User: The target is a phage integrase from Actinobacillus minor, with this sequence: MKIKNAKPKAKDYSLFDGYNLHLLIKPNNSKLWKFIYQSPETGKRIKLSLGKYPFKTLTEAREEARNYYKLLSDGICPKTHLE

The starting nanobody is: QVQLVETGGGLVQAGGSLRLSCATSGFISHVIYKGWYRQAPGKERELVASITSRGRLFYADSVKGRFTISRDNAKNTISLEMNSLKPDDTAVYYCNIYGGGSEDGSNWGQGTQVTVSS

A model of the two together, with the target as the first chain:
Amino acid sequence: MKIKNAKPKAKDYSLFDGYNLHLLIKPNNSKLWKFIYQSPETGKRIKLSLGKYPFKTLTEAREEARNYYKLLSDGICPKTHLE
Amino acid sequence: QVQLVETGGGLVQAGGSLRLSCATSGFISHVIYKGWYRQAPGKERELVASITSRGRLFYADSVKGRFTISRDNAKNTISLEMNSLKPDDTAVYYCNIYGGGSEDGSNWGQGTQVTVSS
């Protein structure tokens, strides 16, 4: 993932880092970490906000995404687990 | 390159049974779950049953107690045993493997038709 080269566009777009981790880049140059998954229980697409770049670093976002990936493998919904 | 092939669909009378099978070839990294979806005409595709990589099972309320998902890791297959079939179960059934290694993450078969007559 090459975050420093990611420039804003007229519409939202995302960069994918693996393990369901995305960086949403908004037209105003805000960069938001997202964990996006397809629920093993419902099949619905769920998007979790993980925080903003660069306050939350790539290393920190990767750690959270890997943890949520492990929860999904156990059939635990990351959204419900946070509550 | 991954290929998923469904078999076992067909025409059956209400109250009958069918067993669907899905053979997979190729590799999908970071598998989260495997499952069966179905789509009836004019409806959205819906998840019917899934089994997570660590073995947890989920079923849609509409099929609970009637359908059983299973897997055979040695043969790279998943199966859906469907009992007590109803006309409302009529749909194209799709095998799905979901993994976190790609942006979409879903890998789909071409589907097999299940038709339940009254």

How does it sit on the target?

Model: All structures and outcomes here are computed, not measured, so real binding may differ. Residues are numbered sequentially along each chain, not by an antibody scheme.

In the binder's CDR1, His30 lies against target Tyr19 and Tyr69, Ile32 rests on a helix, and Tyr33 hydrogen-bonds to Gln38 on a target strand. CDR2 covers target Pro40 and the stretch from Ser73 to Gly75, while framework Tyr37 and Leu47 meet the target's turn around Gly43. From CDR3, Tyr98 and Ser106 reach target Gln38, Gly100 pairs its backbone with target Tyr19, and Glu103 touches target Phe16 and His22. This design is the initial baseline.

User: What does F58T do as a first step?

Model: Predicted affinity falls. Phe58 in CDR2 spreads its ring over target Pro40, Glu41 and Gly75, whereas threonine makes no lasting contact. It is probably too small to span these loops. The baseline stays.

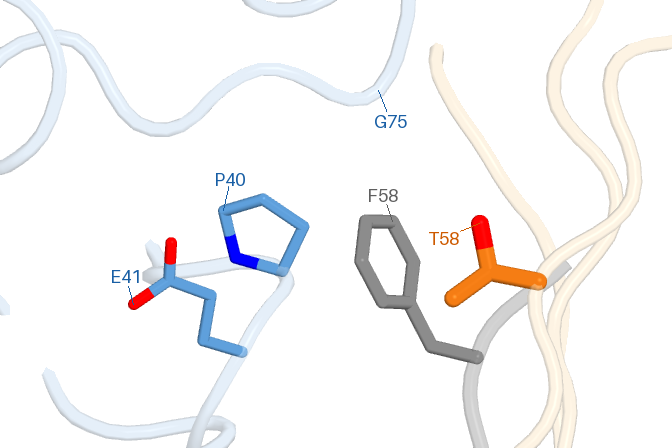
F58T beside target Pro40, Glu41 and Gly75, with the old side chain gray, the new one orange and target residues blue. Each close-up shows one of several predicted models, with close polar atoms joined by dashes; the description keeps to bonds found in a majority of the models.

User: And F58Y+Y98M+S102Q+E103R?

Model: This is predicted to diminish binding sharply. Binder Tyr98 hydrogen-bonds to target Asn20 and the Gln38 backbone, which methionine's side chain is poorly equipped to do. That may matter, but the variant has no reliable pose and the mutations cannot be judged separately.

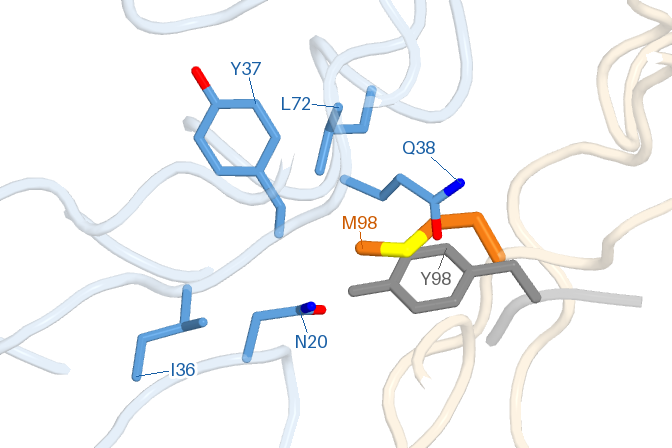
Y98M near target Asn20, Tyr37 and Gln38.

User: How does I32T+S53T+F58Y+Y98N fare?

Model: Predicted affinity falls steeply. In the baseline, Ile32 makes hydrophobic contact with target Tyr69 and Leu72, and Tyr98 lies along the target strand. Smaller polar residues could weaken both patches, though the new placement is too uncertain to tell.

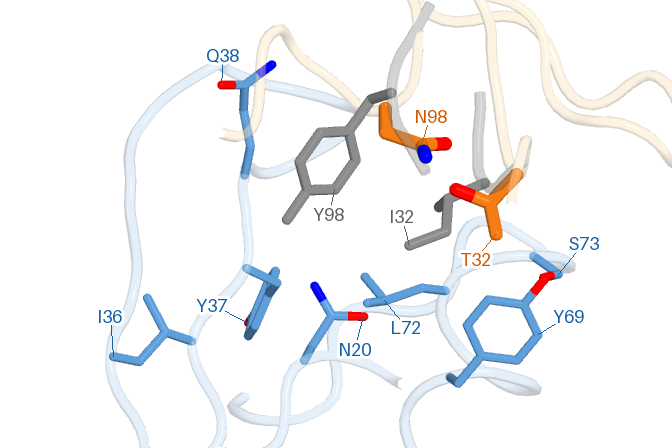
I32T+Y98N laid onto the baseline pose, near target Asn20, Gln38, Tyr69 and Leu72.

User: What about S50Y+R56L+F58Y+Y98N?

Model: There is a large fall in predicted affinity. Binder Ser50 and Arg56 hydrogen-bond to the target backbone at Pro40 and Gly75, respectively. Tyrosine may crowd the first site, leucine's side chain cannot bond at the second, and the Tyr98 ring is gone too. Without a dependable structure, the cause stays open.

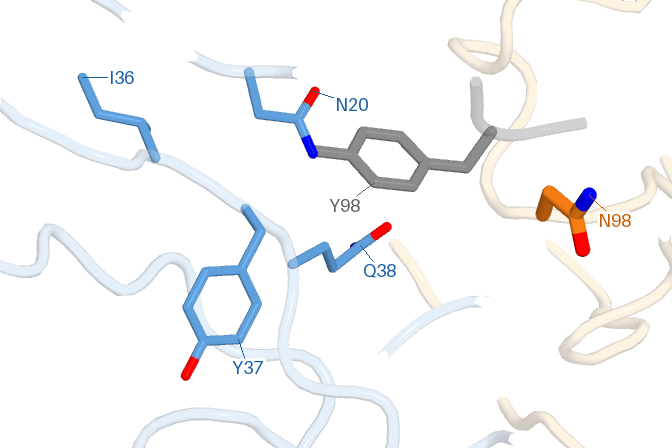
Y98N near target Asn20, Tyr37 and Gln38.

User: What happens with I32N+F58Y+Y98D+S106A?

Model: Binding is predicted to diminish greatly. The binder gives up hydrophobic Ile32, aromatic Tyr98 and the Ser106 hydroxyl that bonds to target Gln38. No clear pose emerges, and any of the mutations could contribute.

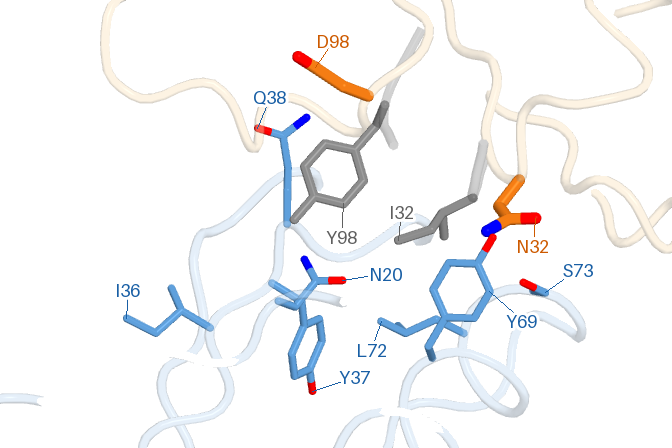
I32N+Y98D laid onto the baseline pose, near target Asn20, Gln38, Tyr69 and Leu72.

User: And I32E alone?

Model: Predicted affinity falls far below the baseline, with no trustworthy placement. Isoleucine suits the nonpolar surface of target Tyr69 and Leu72. Glutamate would probably have to shed water there with no opposite charge to compensate.

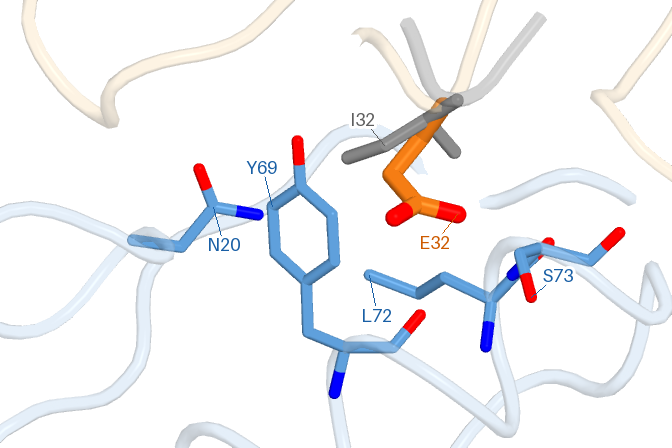
I32E beside target Tyr69, Leu72 and Ser73.

User: What does R54Y do?

Model: It is predicted to diminish binding severely. Arg54 in CDR2 sits at the end of the target helix, with a backbone hydrogen bond to Ser73 and a salt bridge to Asp74. The variant's contacts are unresolved, but a rigid, bulky ring may fit poorly in this binder loop.

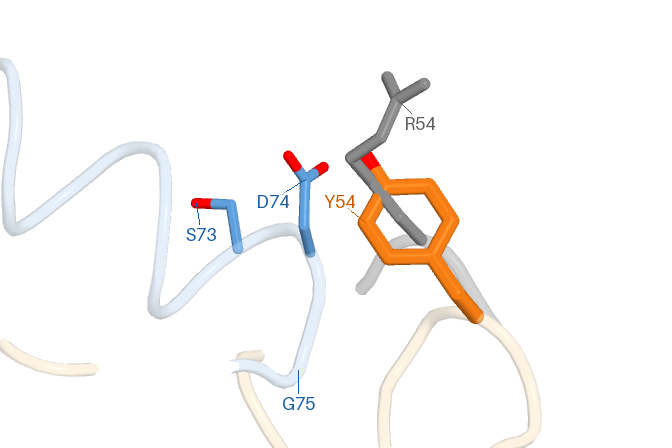
R54Y beside target Ser73, Asp74 and Gly75.

User: How about Y33L?

Model: Predicted affinity falls sharply. Binder Tyr33 lies over target Gln38, Ser39 and Pro40, hydrogen-bonding to Gln38 and the Ser39 backbone. Leucine has neither the flat ring nor a polar tip, which may be why it yields no settled pose.

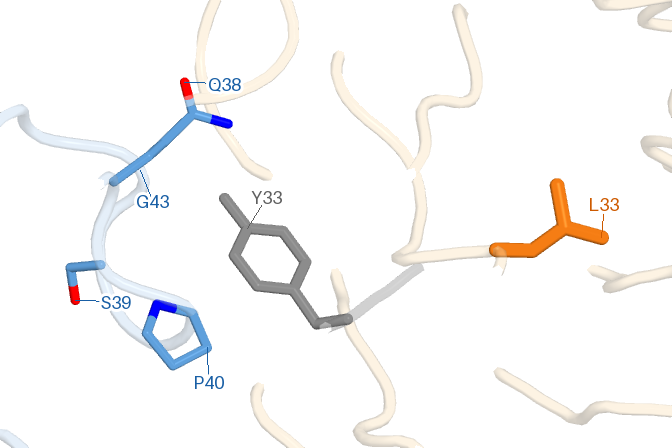
Y33L laid onto the baseline pose, by target Gln38, Ser39 and Pro40.

User: And Y33H?

Model: This also brings a large fall in predicted affinity. Histidine still touches target Gln38 and Pro40, but bonds to the backbone of Gln38 instead of its side chain. Binder His30 loses its contact with target Tyr19 and its packing on Tyr69. Gains elsewhere, including a salt bridge from binder Glu44 to target Lys44, apparently do not compensate.

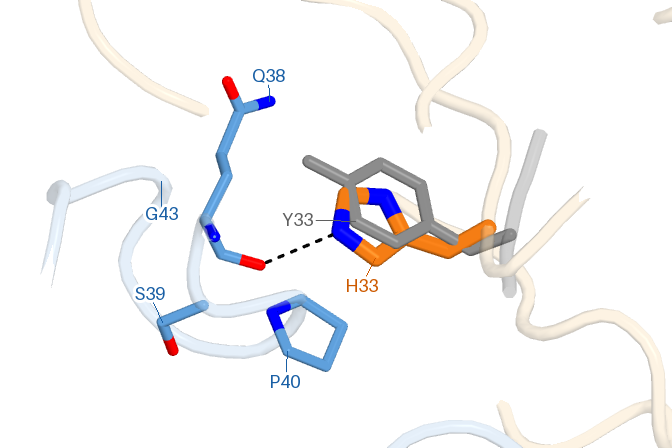
Y33H by target Gln38, Ser39 and Pro40.

User: What about Y33F?

Model: Binding is again predicted to diminish greatly, and the binder cannot be placed with confidence. Phenylalanine lacks only tyrosine's hydroxyl. With the leucine and histidine results, this suggests that the position needs a hydrogen-bonding group held at tyrosine's reach, probably for target Gln38.

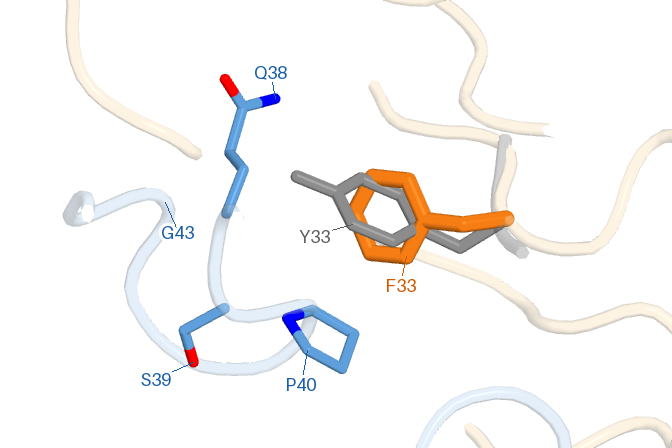
Y33F laid onto the baseline pose, by target Gln38, Ser39 and Pro40.

User: What does E103D do in CDR3?

Model: Predicted affinity falls steeply. Glutamate rests against target Phe16 and His22, but the shorter aspartate holds no steady contact here. The pose shifts, and binder His30 loses its packing on target Tyr19 and Tyr69. Since the charge is unchanged, reach or loop shape is the likelier cause.

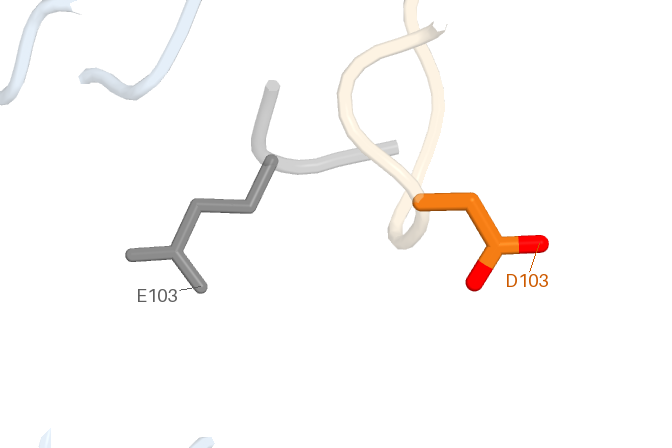
E103D with the old binder laid onto the new pose, and no target residue near enough to draw.

User: And S106N?

Model: Predicted affinity rises, and S106N joins the baseline. Both residues hydrogen-bond to target Gln38, but the longer amide may meet it at a better angle. The backbone of binder Val31 gains a bond to target Tyr69, while binder Tyr33 loses its bond to target Ser39 and binder Tyr37 leaves target Gly43. These trades do not clearly explain the gain.

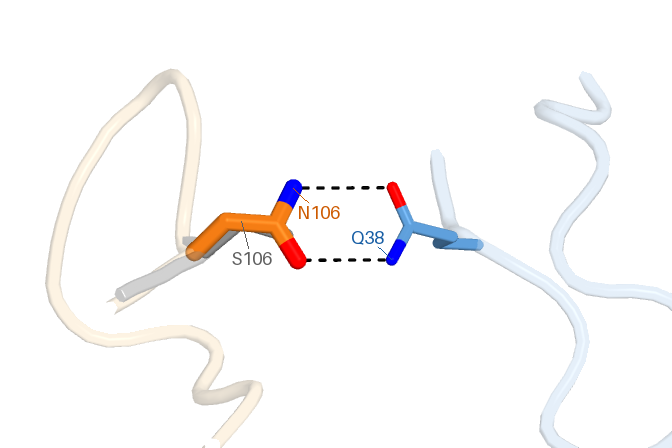
S106N beside target Gln38.

User: From that baseline, what does S50I+T52E+S53L+E103K do?

Model: It is predicted to diminish binding heavily. The binder's small Ser50, Thr52 and Ser53 form hydrogen bonds around target Pro40 and Ser73. Larger side chains may not fit there, but the charge at binder position 103 also reverses, and no reliable pose separates the effects.

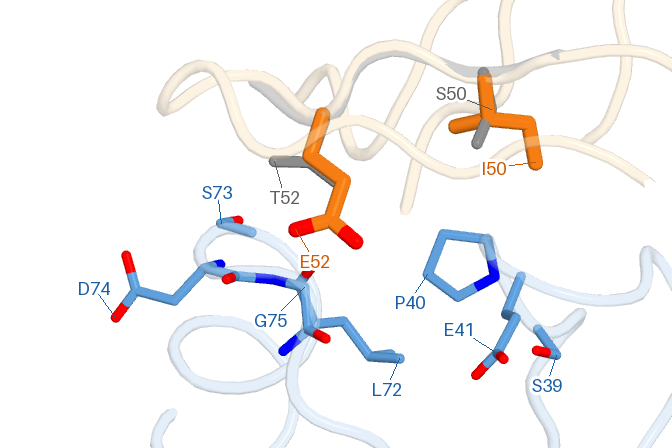
S50I+T52E laid onto the baseline pose, near target Pro40, Ser73 and Gly75.

User: How does T52H+S53Y+R54D+Y98W fare?

Model: Predicted affinity falls a long way. Rings replace the small residues bonding to target Ser73, aspartate brings a like charge toward target Asp74, and tryptophan removes the hydroxyl near target Asn20. Each is a plausible cost, though the variant's placement is uncertain.

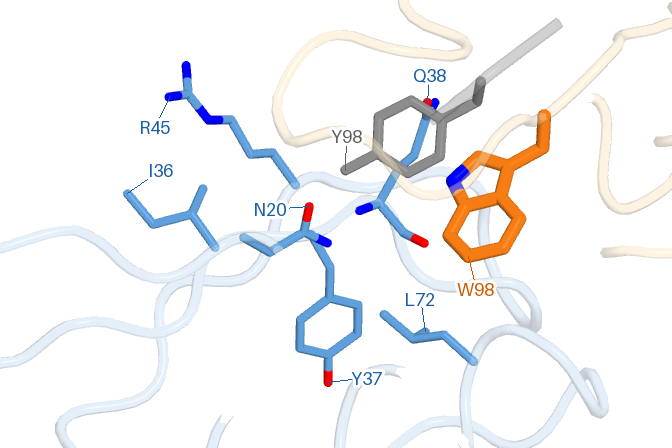
Y98W near target Asn20, Tyr37, Gln38 and Arg45.

User: And Y33M+G101V+S102V+E103Y?

Model: A large fall in predicted affinity follows, with no convincing pose. Losing the bond from binder Tyr33 to target Gln38 would fit the earlier steps, although the added CDR3 bulk near target Phe16 could also hurt.

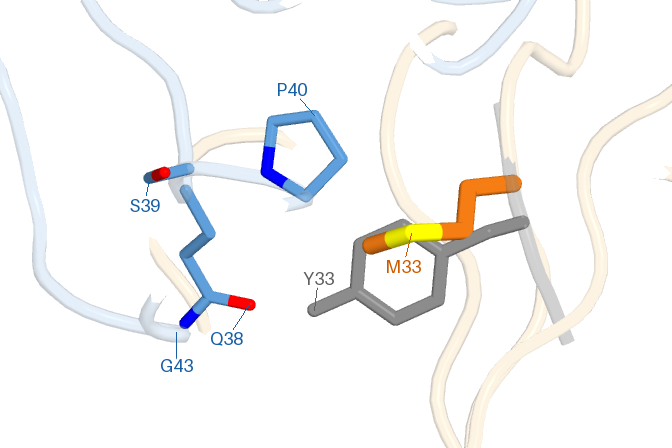
Y33M by target Gln38, Ser39 and Pro40.

User: What about E103P?

Model: This mutation is predicted to boost binding, and it is carried forward with S106N. Proline keeps the contact with target Phe16 and gives up His22, while binder Tyr33 regains packing on target Gln38. Proline's nonpolar ring plausibly suits the aromatic surface and may also stiffen CDR3.

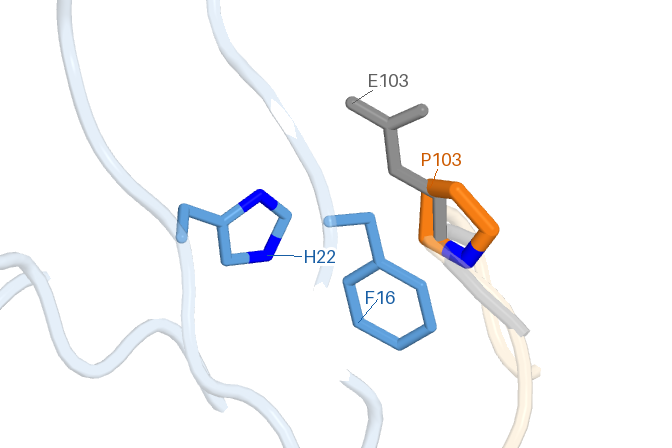
E103P beside target Phe16 and His22.

User: What happens with H30L+G99S+G101S+S102T?

Model: Predicted affinity rises, so all four enter the baseline. Binder Leu30 keeps histidine's packing on target Tyr19 and Tyr69 without its hydrogen bonds, suggesting that nonpolar contact suffices there. In CDR3, Ser99 makes no lasting contact, and Ser101 and Thr102 only graze target Phe16, like their predecessors. Binder Tyr33 loses its packing on target Gln38. Replacing glycines may steady the loop, but no single mutation can be credited.

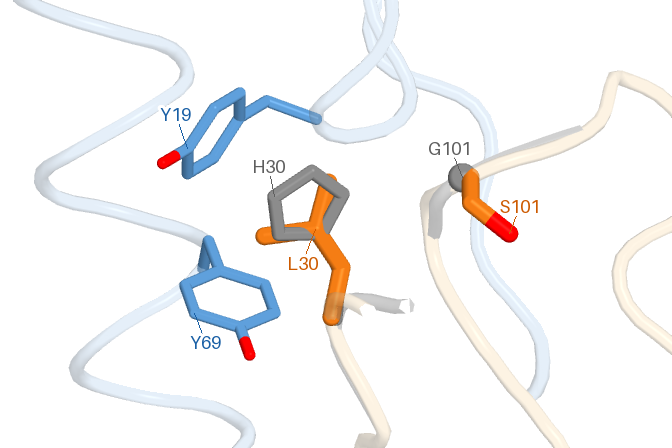
H30L+G101S, with target Tyr19 and Tyr69.

User: And L30N+F58Y+T102R+P103D?

Model: Predicted affinity falls sharply, so the baseline stays. Binder Asn30 and Tyr58 keep the old packing and add hydrogen bonds to target Tyr69 and Gly75, respectively, while Arg102 only brushes target Phe16. Binder Asp103 touches Phe16 too, and adds a hydrogen bond to target His22 and a salt bridge to target Arg45. The contacts do not explain the loss. Burying polar groups or giving up proline's rigidity may cost more than the new bonds return.

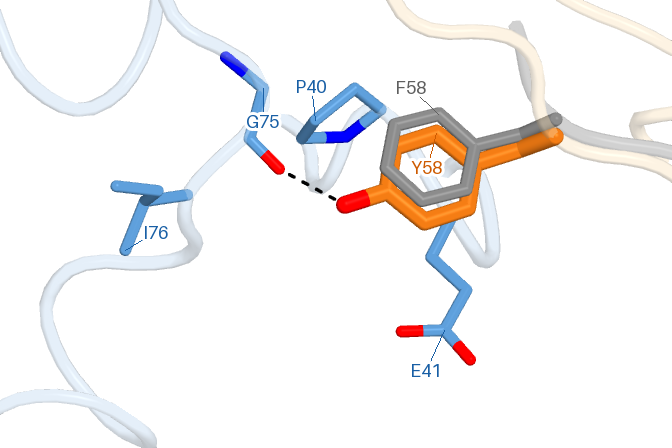
F58Y beside target Pro40, Glu41, Gly75 and Ile76.

User: What does R54G do?

Model: Predicted affinity is about unchanged, and the baseline keeps Arg54. Glycine preserves the backbone bond to target Ser73, but the side-chain packing and the salt bridge to target Asp74 disappear, as does the bond from binder Ser53 to target Ser73. The salt bridge therefore seems dispensable, and the earlier tyrosine result more likely reflects a poor fit.

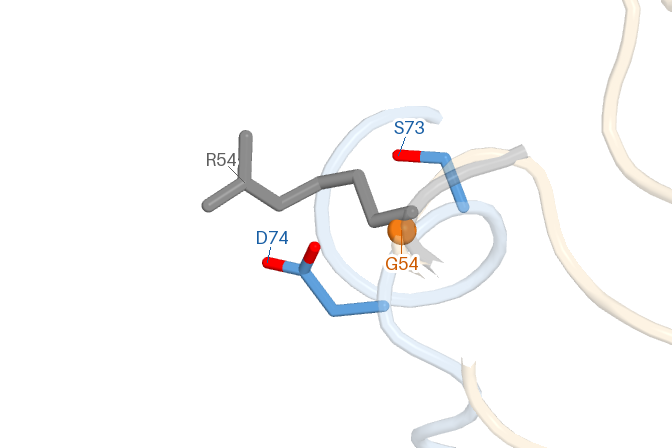
R54G beside target Ser73 and Asp74.

User: Which design is best overall?

Model: The one carrying H30L+G99S+G101S+S102T+E103P+S106N. Its predicted affinity is far above the starting design's, and its interface is modelled with confidence.

Its sequence is: QVQLVETGGGLVQAGGSLRLSCATSGFISLVIYKGWYRQAPGKERELVASITSRGRLFYADSVKGRFTISRDNAKNTISLEMNSLKPDDTAVYYCNIYSGSTPDGNNWGQGTQVTVSS

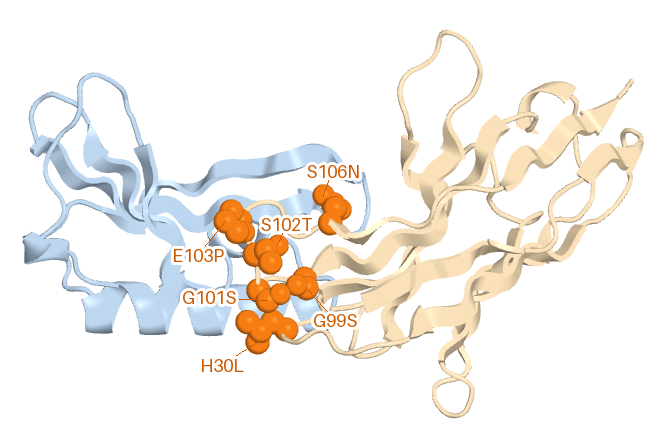
The whole final complex, with the target pale blue, the binder pale orange and side chains that differ from the start as orange spheres.

User: So what does this target want from a binder?

Model: The predictions favor hydrogen bonds centered on target Gln38, surrounded by nonpolar contact. At the center, they prefer tyrosine at binder position 33, hydroxyl included, and asparagine over serine at 106. Binder Tyr37 and Tyr98 also bond there. Every variant replacing Tyr98 does much worse, though always alongside other mutations.

Around that center, they favor hydrophobic Ile32 against target Tyr69 and Leu72, aromatic Phe58 over target Pro40, and Pro103 against target Phe16. Binder Leu30, on target Tyr19 and Tyr69, is supported only as a group with Ser99, Ser101 and Thr102. Small hydroxyl-bearing residues look safest at binder positions 50, 52 and 53, again judging from combined mutations, while position 54 seems to contribute mainly through its backbone.

In the binder, the predictions argue against a negative charge at 32, any tested replacement of Tyr33, a bulky ring at 54, a small side chain at 58 and aspartate at 103. They also caution against trading nonpolar residues for polar ones simply to add hydrogen bonds or salt bridges.